Changing a minibinder for ribosomal protein bS6, one step at a time

The target is the small ribosomal subunit protein bS6 from Candidatus Desantisbacteria.

Target sequence: MLRNYECVLVLDVVATDEEKEGIIQKIKEMLIQNQGEIEKVEEWGKRALAYSIKKKNEGNYLWLALKGNPELVKDMESYLKLNERILRHLILTRKVPAKIKIQKVKPKEMSANEQR

Starting binder, the first template: SSEEIEERIAELRRAFLPYAASGERGPEELRRLLRGLERILEENPEMSREALEEAADLARHIREHARRYGLPRELIRRAEEIMREARRRIRELQ

Modelled complex:
Amino acid sequence: MLRNYECVLVLDVVATDEEKEGIIQKIKEMLIQNQGEIEKVEEWGKRALAYSIKKKNEGNYLWLALKGNPELVKDMESYLKLNERILRHLILTRKVPAKIKIQKVKPKEMSANEQR
Amino acid sequence: SSEEIEERIAELRRAFLPYAASGERGPEELRRLLRGLERILEENPEMSREALEEAADLARHIREHARRYGLPRELIRRAEEIMREARRRIRELQ
């Protein structure tokens, strides 16, 4: 039974692009094994933290829209907690899929009168 | 339209997520989000089941965040009112 989730990752700003891509790939692999998927990744960039986490005052934020089963999400949380580059993570359930394609498809199929 | 309403709710959720992920505890952002949900419900008496569920789900997460950090009780009460109203309308669709 697949559920919809949103995941926010707060990465240490020292994490390299390769490390970030590795984290995303690992999550994808965990989901695919159970017919889940990452539907979208958005990079929200560097943001200040409300308070220090491991003596860090900022982090690089990633947002992911996911489908997966609840047991796999528990395994994913275990992975996220062990990764030294992840300062904080947040996983929230969703009742409906995140609105990903509506936001991304807007330029090409819009009628000419909507391109002002 | 139903898609526009769902997009408005999604935009409120996208504002909530970085707030919650950062460990932010200032009640003013939650007040703004709750006000947005309240307006959507007030302005749209005929919402789809999906939009109502999405509104209730965001309100639930706001309530849980407010409880976790001991934020002002009005945030919890307003979130619960949104959840109750959305659930009432969902029952009426059946």

Every structure and effect described here is computed by a model, so treat each as likely but not confirmed by any measurement.

1. Q: I'd be very thankful if you could tell me whether the H61L variant loses or gains affinity relative to the starting design.

A: It is predicted to gain affinity, and it becomes the template. H61, on the binder's third helix, packs against the target's L92 and hydrogen-bonds to the backbone of the target's T93. L61 gives up that hydrogen bond but keeps the L92 contact. A nonpolar side chain probably suits a leucine neighbor better, though the whole pose shifts too, so the swap may not be the full story.

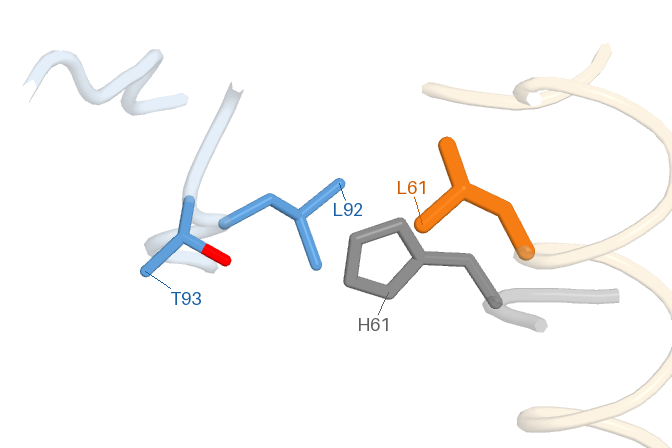
H61L in close-up, with the old side chain in gray, the new one in orange, and the target's L92 and T93 in blue. The close-ups each come from a single predicted structure, whose polar contacts are dashed; the discussion ignores those that don't recur across predictions.

2. Q: If you have time, could you check for me whether E54D gives the target a stronger partner than the template?

A: No, the model expects a weaker one, so the template stays. E54, on the third helix, forms a salt bridge with the target's R94. D54 has the same charge on a shorter side chain, and it pairs with the target's K95 instead. The pose moves as well. Losing reach toward R94 is a plausible cause, since charge alone hasn't changed.

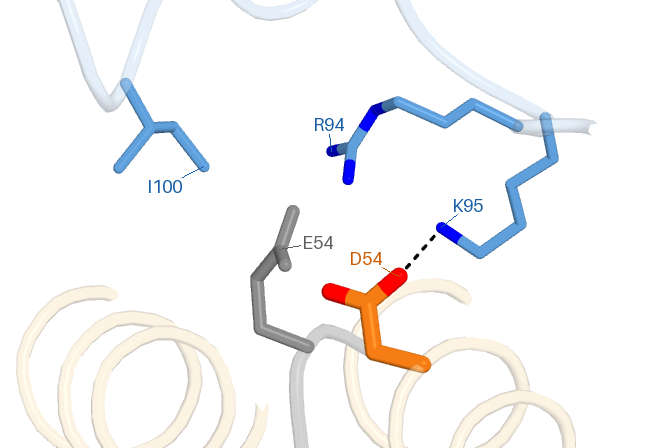
E54D in close-up, with the target's R94, K95 and I100.

3. Q: Would you expect L17Q to help this binder engage the target?

A: No, it should hinder engagement badly, according to the prediction, and the change is dropped. L17, on the first helix, packs on the target's W44. Q17 still does, and it adds a hydrogen bond to the target's E6. The binder's own E6 even picks up a salt bridge with the target's K99. These gains don't rescue the design, perhaps because a polar side chain is a poor replacement for a greasy one beside W44.

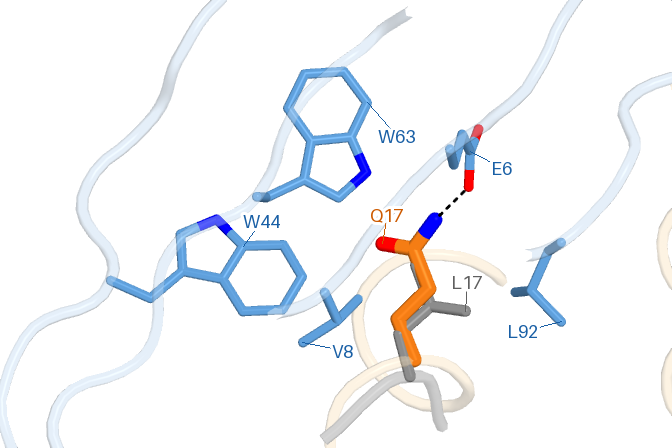
L17Q in close-up, with the target's E6, V8, W44, W63 and L92.

4. Q: Is R14H tolerated without loss of affinity?

A: Yes, it is tolerated, with predicted affinity about unchanged; the template isn't replaced. On the first helix, R14 packs on the target's I102, while H14 turns up against W44. Elsewhere, the binder's D57 and E54 gain contacts with the target's K95 and V96, but S22 loses a backbone hydrogen bond to R88. One modest contact replaces another, which may be why little changes.

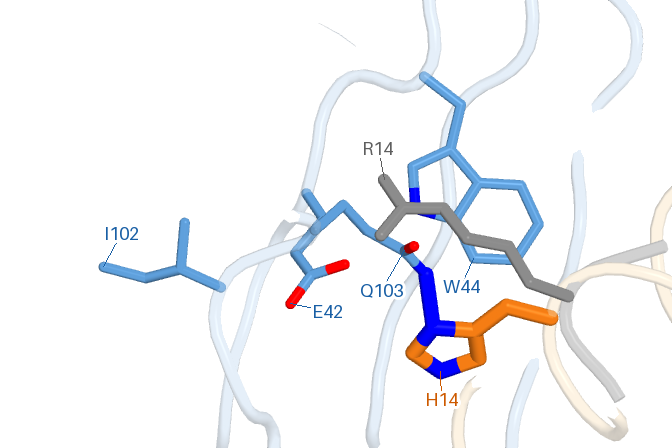
R14H in close-up, with the target's E42, W44, I102 and Q103.

5. Q: Does E50R lose or gain affinity relative to the template? I'd be thankful to know.

A: It gains affinity in the prediction, and R50 is carried forward. E50, on the third helix, has no steady contact with the target. R50 packs on the target's V96 and K99 and hydrogen-bonds to the backbone of P97. It also sits near R94, a like charge that should count against it. The likeliest reason for the gain is that a longer side chain puts an idle position to work.

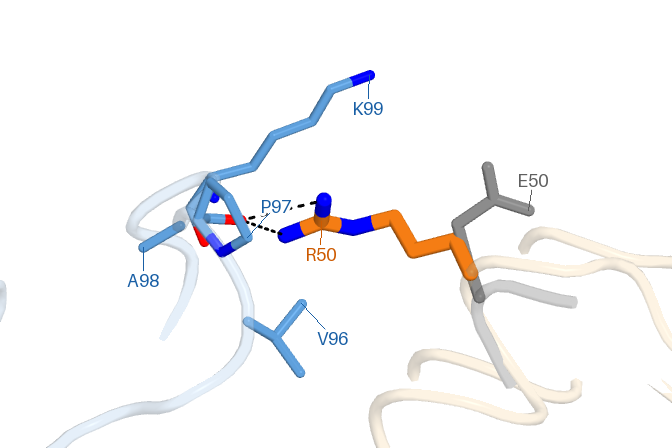
E50R in close-up, with the target's V96, P97, A98 and K99.

6. Q: Could you check whether A20P makes the binder a stronger partner for the target than the template?

A: No, a much weaker one is predicted, and the template stands. A20, on the first helix, only grazes the target's L90. P20 packs on it more fully, yet the neighboring P18 loses R47 and A21 loses L90. Proline fits poorly inside a helix, so damage to the binder's own shape probably outweighs the extra contact.

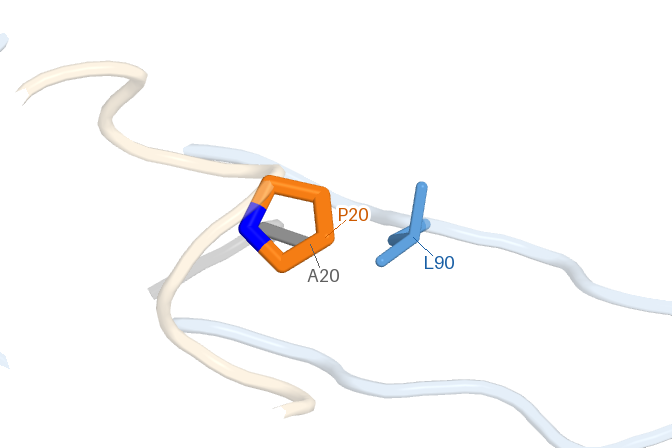
A20P in close-up, with the target's L90.

7. Q: Would you expect R60H to help this binder engage the target?

A: No, engagement seems unaffected in the model, and R60 remains. That is surprising on paper. R60, on the third helix, hydrogen-bonds to the backbone of the target's T93 and packs on K95, while H60 has no steady contact at all. The binder's D57 lets go of K95 too. The contacts don't explain why these losses appear to cost so little.

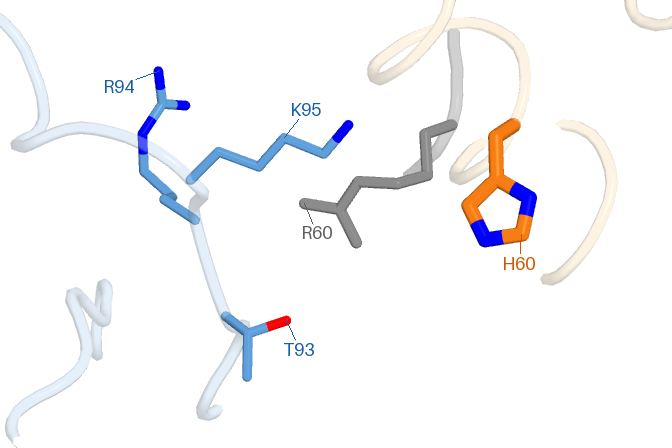
R60H in close-up, with the target's T93, R94 and K95.

8. Q: Can the binder take A21L without losing affinity?

A: No, affinity is predicted to drop, so A21 is kept. On the first helix, A21 rests on the target's V8 and L90. L21 reaches further, touching V8, V10, R88, H89 and L90, but P18 loses its contact with R47. More contact isn't a better fit here: the larger side chain may simply crowd a close-packed spot.

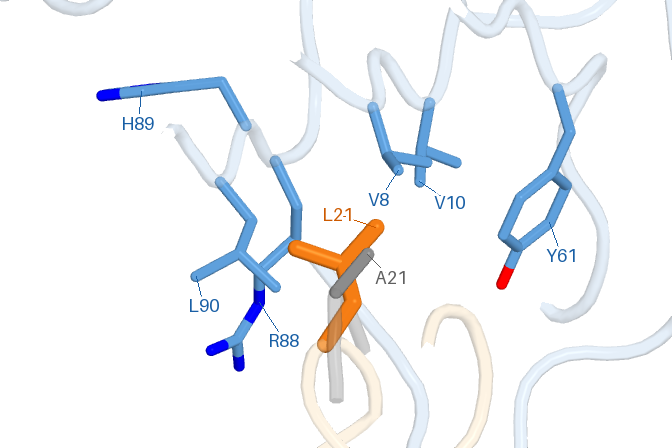
A21L in close-up, with the target's V8, V10, Y61, R88, H89 and L90.

9. Q: Relative to the template, does the D57E variant lose or gain affinity?

A: It loses affinity, the model suggests, and the change is not kept. D57, on the third helix, hydrogen-bonds to the backbone of the target's K95 and packs on its side chain. E57 carries the same charge but only brushes T93. The pose shifts, and R60 loses its contacts with T93 and K95. The extra length seems to be the problem, as the charge is the same.

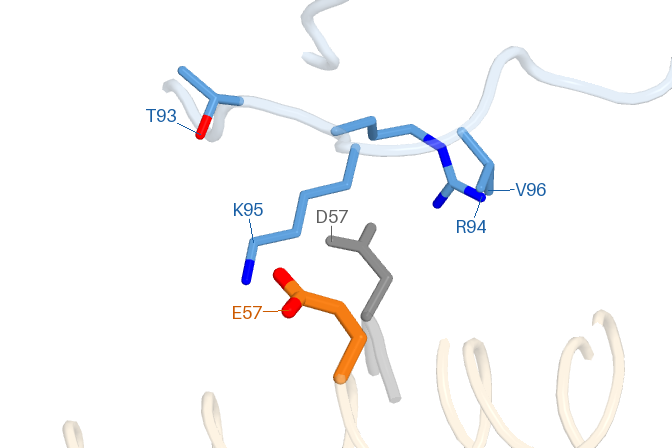
D57E in close-up, with the target's T93, R94, K95 and V96.

10. Q: If you have a moment, is R13K a stronger partner for the target than the template?

A: No, it is predicted to be far weaker, and R13 stays. On the first helix, R13 forms a salt bridge with the target's E6 and packs on R94 despite the like charge. With K13 the model no longer settles on a trustworthy arrangement, so its contacts can't be read. Lysine keeps the positive charge, so charge alone is evidently not enough; arginine's larger, flatter head group may matter.

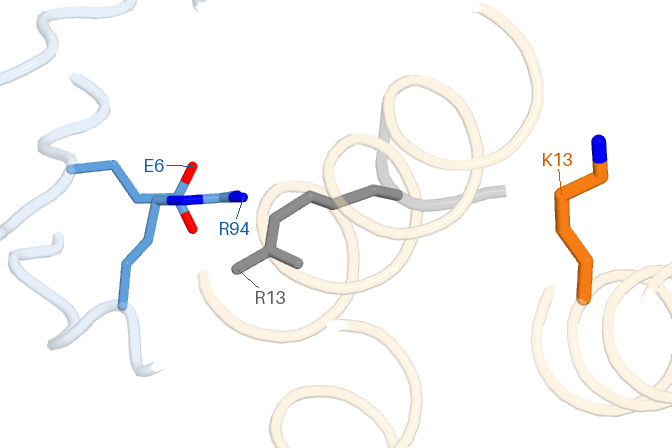
R13K in close-up, the variant laid onto the earlier design's pose, with the target's E6 and R94.

11. Q: Should P18Q help this binder engage the target?

A: Yes, it should help a great deal, by the model's estimate, and Q18 joins the template. P18, on the first helix, packs on the target's W44, R47 and Y61. Q18 gives up Y61 but keeps the other two and adds a hydrogen bond to R47, something proline's side chain cannot offer. Nearby, A21 moves from L90 to Y61 and gains a backbone hydrogen bond to R88, while S22 reaches L49. The new hydrogen bond is a likely contributor.

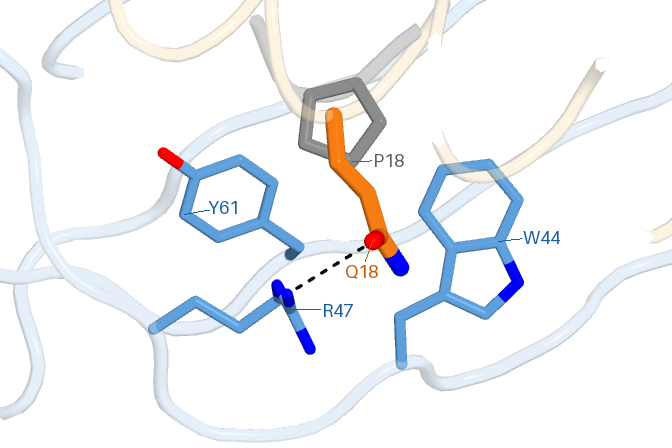
P18Q in close-up, with the target's W44, R47 and Y61.

12. Q: Is E54K tolerated without loss of affinity?

A: No, affinity is expected to fall, and E54 is retained. In the template, E54 on the third helix pairs with the target's R94 and packs on V96. K54 loses the salt bridge and barely meets V96. The likely reason is charge: this stretch of the target is rich in positive side chains, which a lysine would repel.

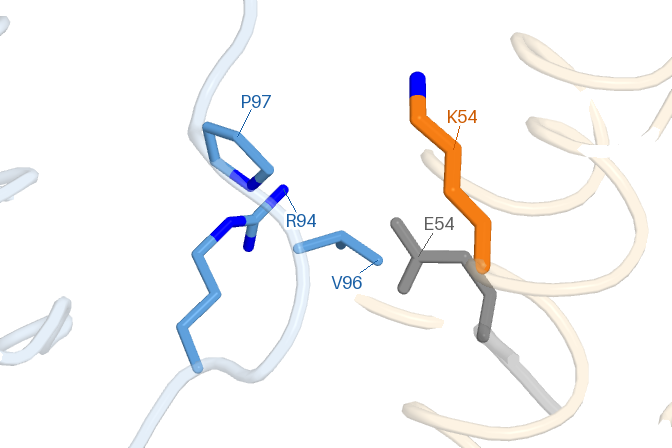
E54K in close-up, with the target's R94, V96 and P97.

13. Q: Could you tell me whether Q18D gains or loses affinity against the template?

A: It loses affinity, as predicted, and Q18 remains. Q18, on the first helix, packs on the target's W44 and R47 and hydrogen-bonds to R47. D18 forms a salt bridge with R47 but no longer packs on either residue, and S22 lets go of L49. A favorable charge pair apparently doesn't make up for what the shorter side chain gives away.

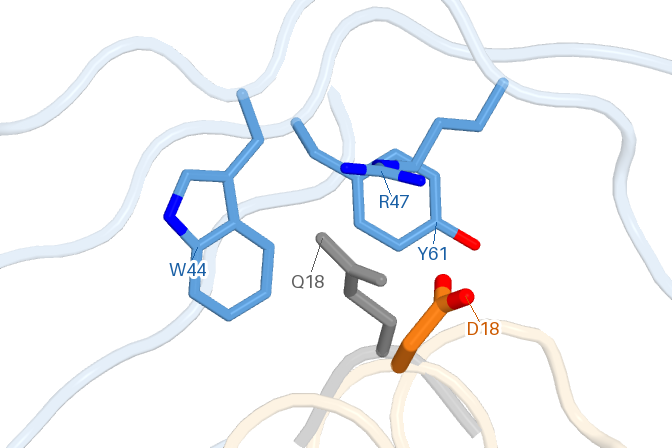
Q18D in close-up, with the target's W44, R47 and Y61.

14. Q: When you have time, could you see whether R50Y gives the target a stronger partner than the template?

A: No, an equivalent one, on the model's reckoning, so R50 is left in place. R50, on the third helix, packs on the target's K99 and hydrogen-bonds to the backbone of P97. Y50 packs on V96 and K99 and hydrogen-bonds to the backbone of K99 instead. Two quite different side chains do similar work, which suggests that a positive charge isn't essential here.

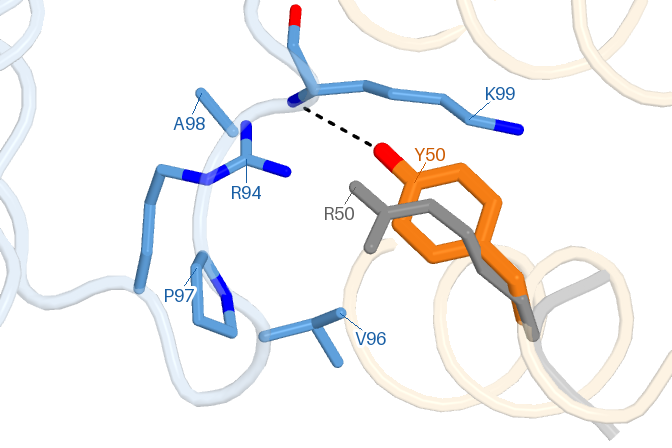
R50Y in close-up, with the target's R94, V96, P97, A98 and K99.

15. Q: Would A20V be expected to help the binder engage the target?

A: No, it should hinder engagement, the prediction says, and A20 stays. A20, on the first helix, lightly touches the target's R88 and L90. V20 packs properly on L90 and its backbone hydrogen-bonds to R88, while L17 gains V8. Every listed difference is a gain, so the contacts don't explain the loss.

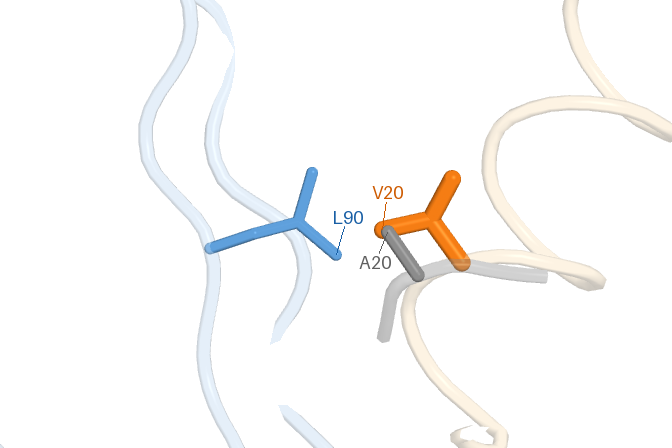
A20V in close-up, with the target's L90.

16. Q: Is A21P tolerated without loss of affinity?

A: No, a large loss is predicted, and the change is rejected. A21, on the first helix, packs on the target's V8 and Y61, with a backbone hydrogen bond to R88. P21 keeps that bond and packs on V10, R88 and L90, but the next residue, S22, loses its backbone pairing with A50. Proline's poor fit within a helix is the probable culprit.

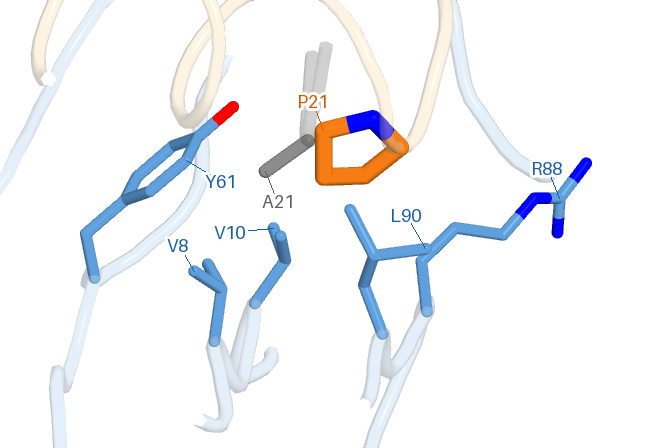
A21P in close-up, with the target's V8, V10, Y61, R88 and L90.

17. Q: I'd be grateful to know whether the S22F variant loses or gains affinity relative to the template.

A: It loses affinity in the model, and S22 is kept. S22, on the first helix, packs on the target's L49 and shares a backbone hydrogen bond with A50. F22 spreads over L49, A50, Y51 and I53, and its backbone bonds to Y51 instead. Meanwhile, A21 loses Y61 and R88. The bulky ring probably disturbs a close fit that the small serine allows.

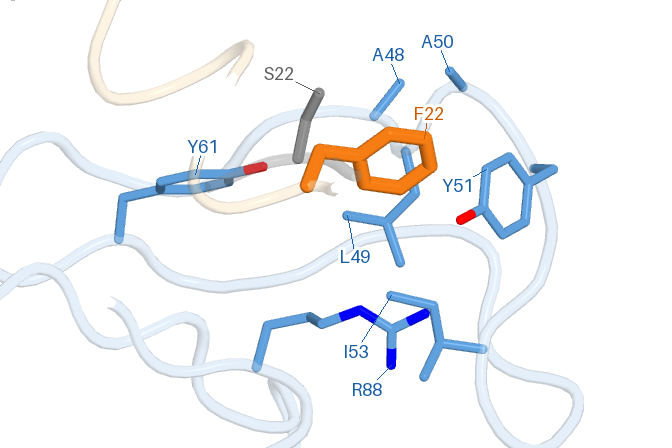
S22F in close-up, with the target's A48, L49, A50, Y51, I53, Y61 and R88.

18. Q: Does A20R make a stronger partner for the target than the template?

A: No, about an equal one is predicted, so the template is unchanged. Like valine at this position, R20 packs on the target's L90, and its backbone hydrogen-bonds to R88. R13 also packs on E6. Valine was predicted to cost affinity with much the same local contacts, so they don't tell us why arginine is accepted.

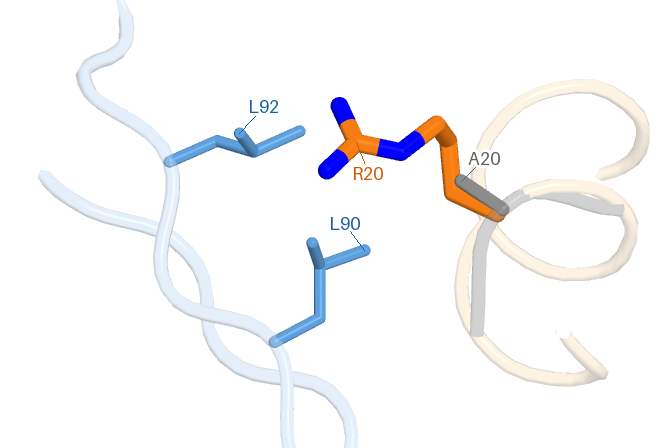
A20R in close-up, with the target's L90 and L92.

The best design overall is therefore the template that carries H61L/E50R/P18Q, predicted to be far stronger than the starting binder.

Final binder: SSEEIEERIAELRRAFLQYAASGERGPEELRRLLRGLERILEENPEMSRRALEEAADLARLIREHARRYGLPRELIRRAEEIMREARRRIRELQ

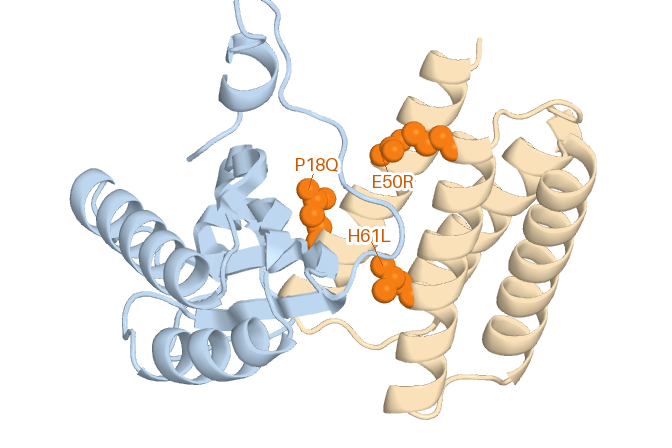
The whole final complex, with the target in pale blue, the binder in pale orange, and the side chains that differ from the start as orange spheres.

What does this target want from a binder? On the first helix, the predictions favor arginine at 13, facing the target's E6 and R94, and a greasy leucine at 17 against W44. Position 18 favors glutamine, which can both pack on W44 and R47 and hydrogen-bond; proline and aspartate each do less well. Positions 21 and 22 favor small residues, alanine and serine, close to the target's strands and the loop around A50. Adding bulk there buys contacts but not predicted affinity.

On the third helix, the target's positive stretch, R94 to K99, favors acids of a particular length: glutamate at 54 and aspartate at 57. Position 50 favors a long or aromatic side chain that can reach the loop, with arginine and tyrosine about equal. Leucine at 61 suits L92, although the shift in pose leaves some doubt about why.

Positions 14 and 60 look forgiving, at least toward histidine. Position 20 accepts arginine but not valine, for reasons the contacts don't reveal.

The predictions advise against proline at 20 or 21, a polar swap at 17, a lysine at 13 or 54, and judging a change by its number of contacts alone.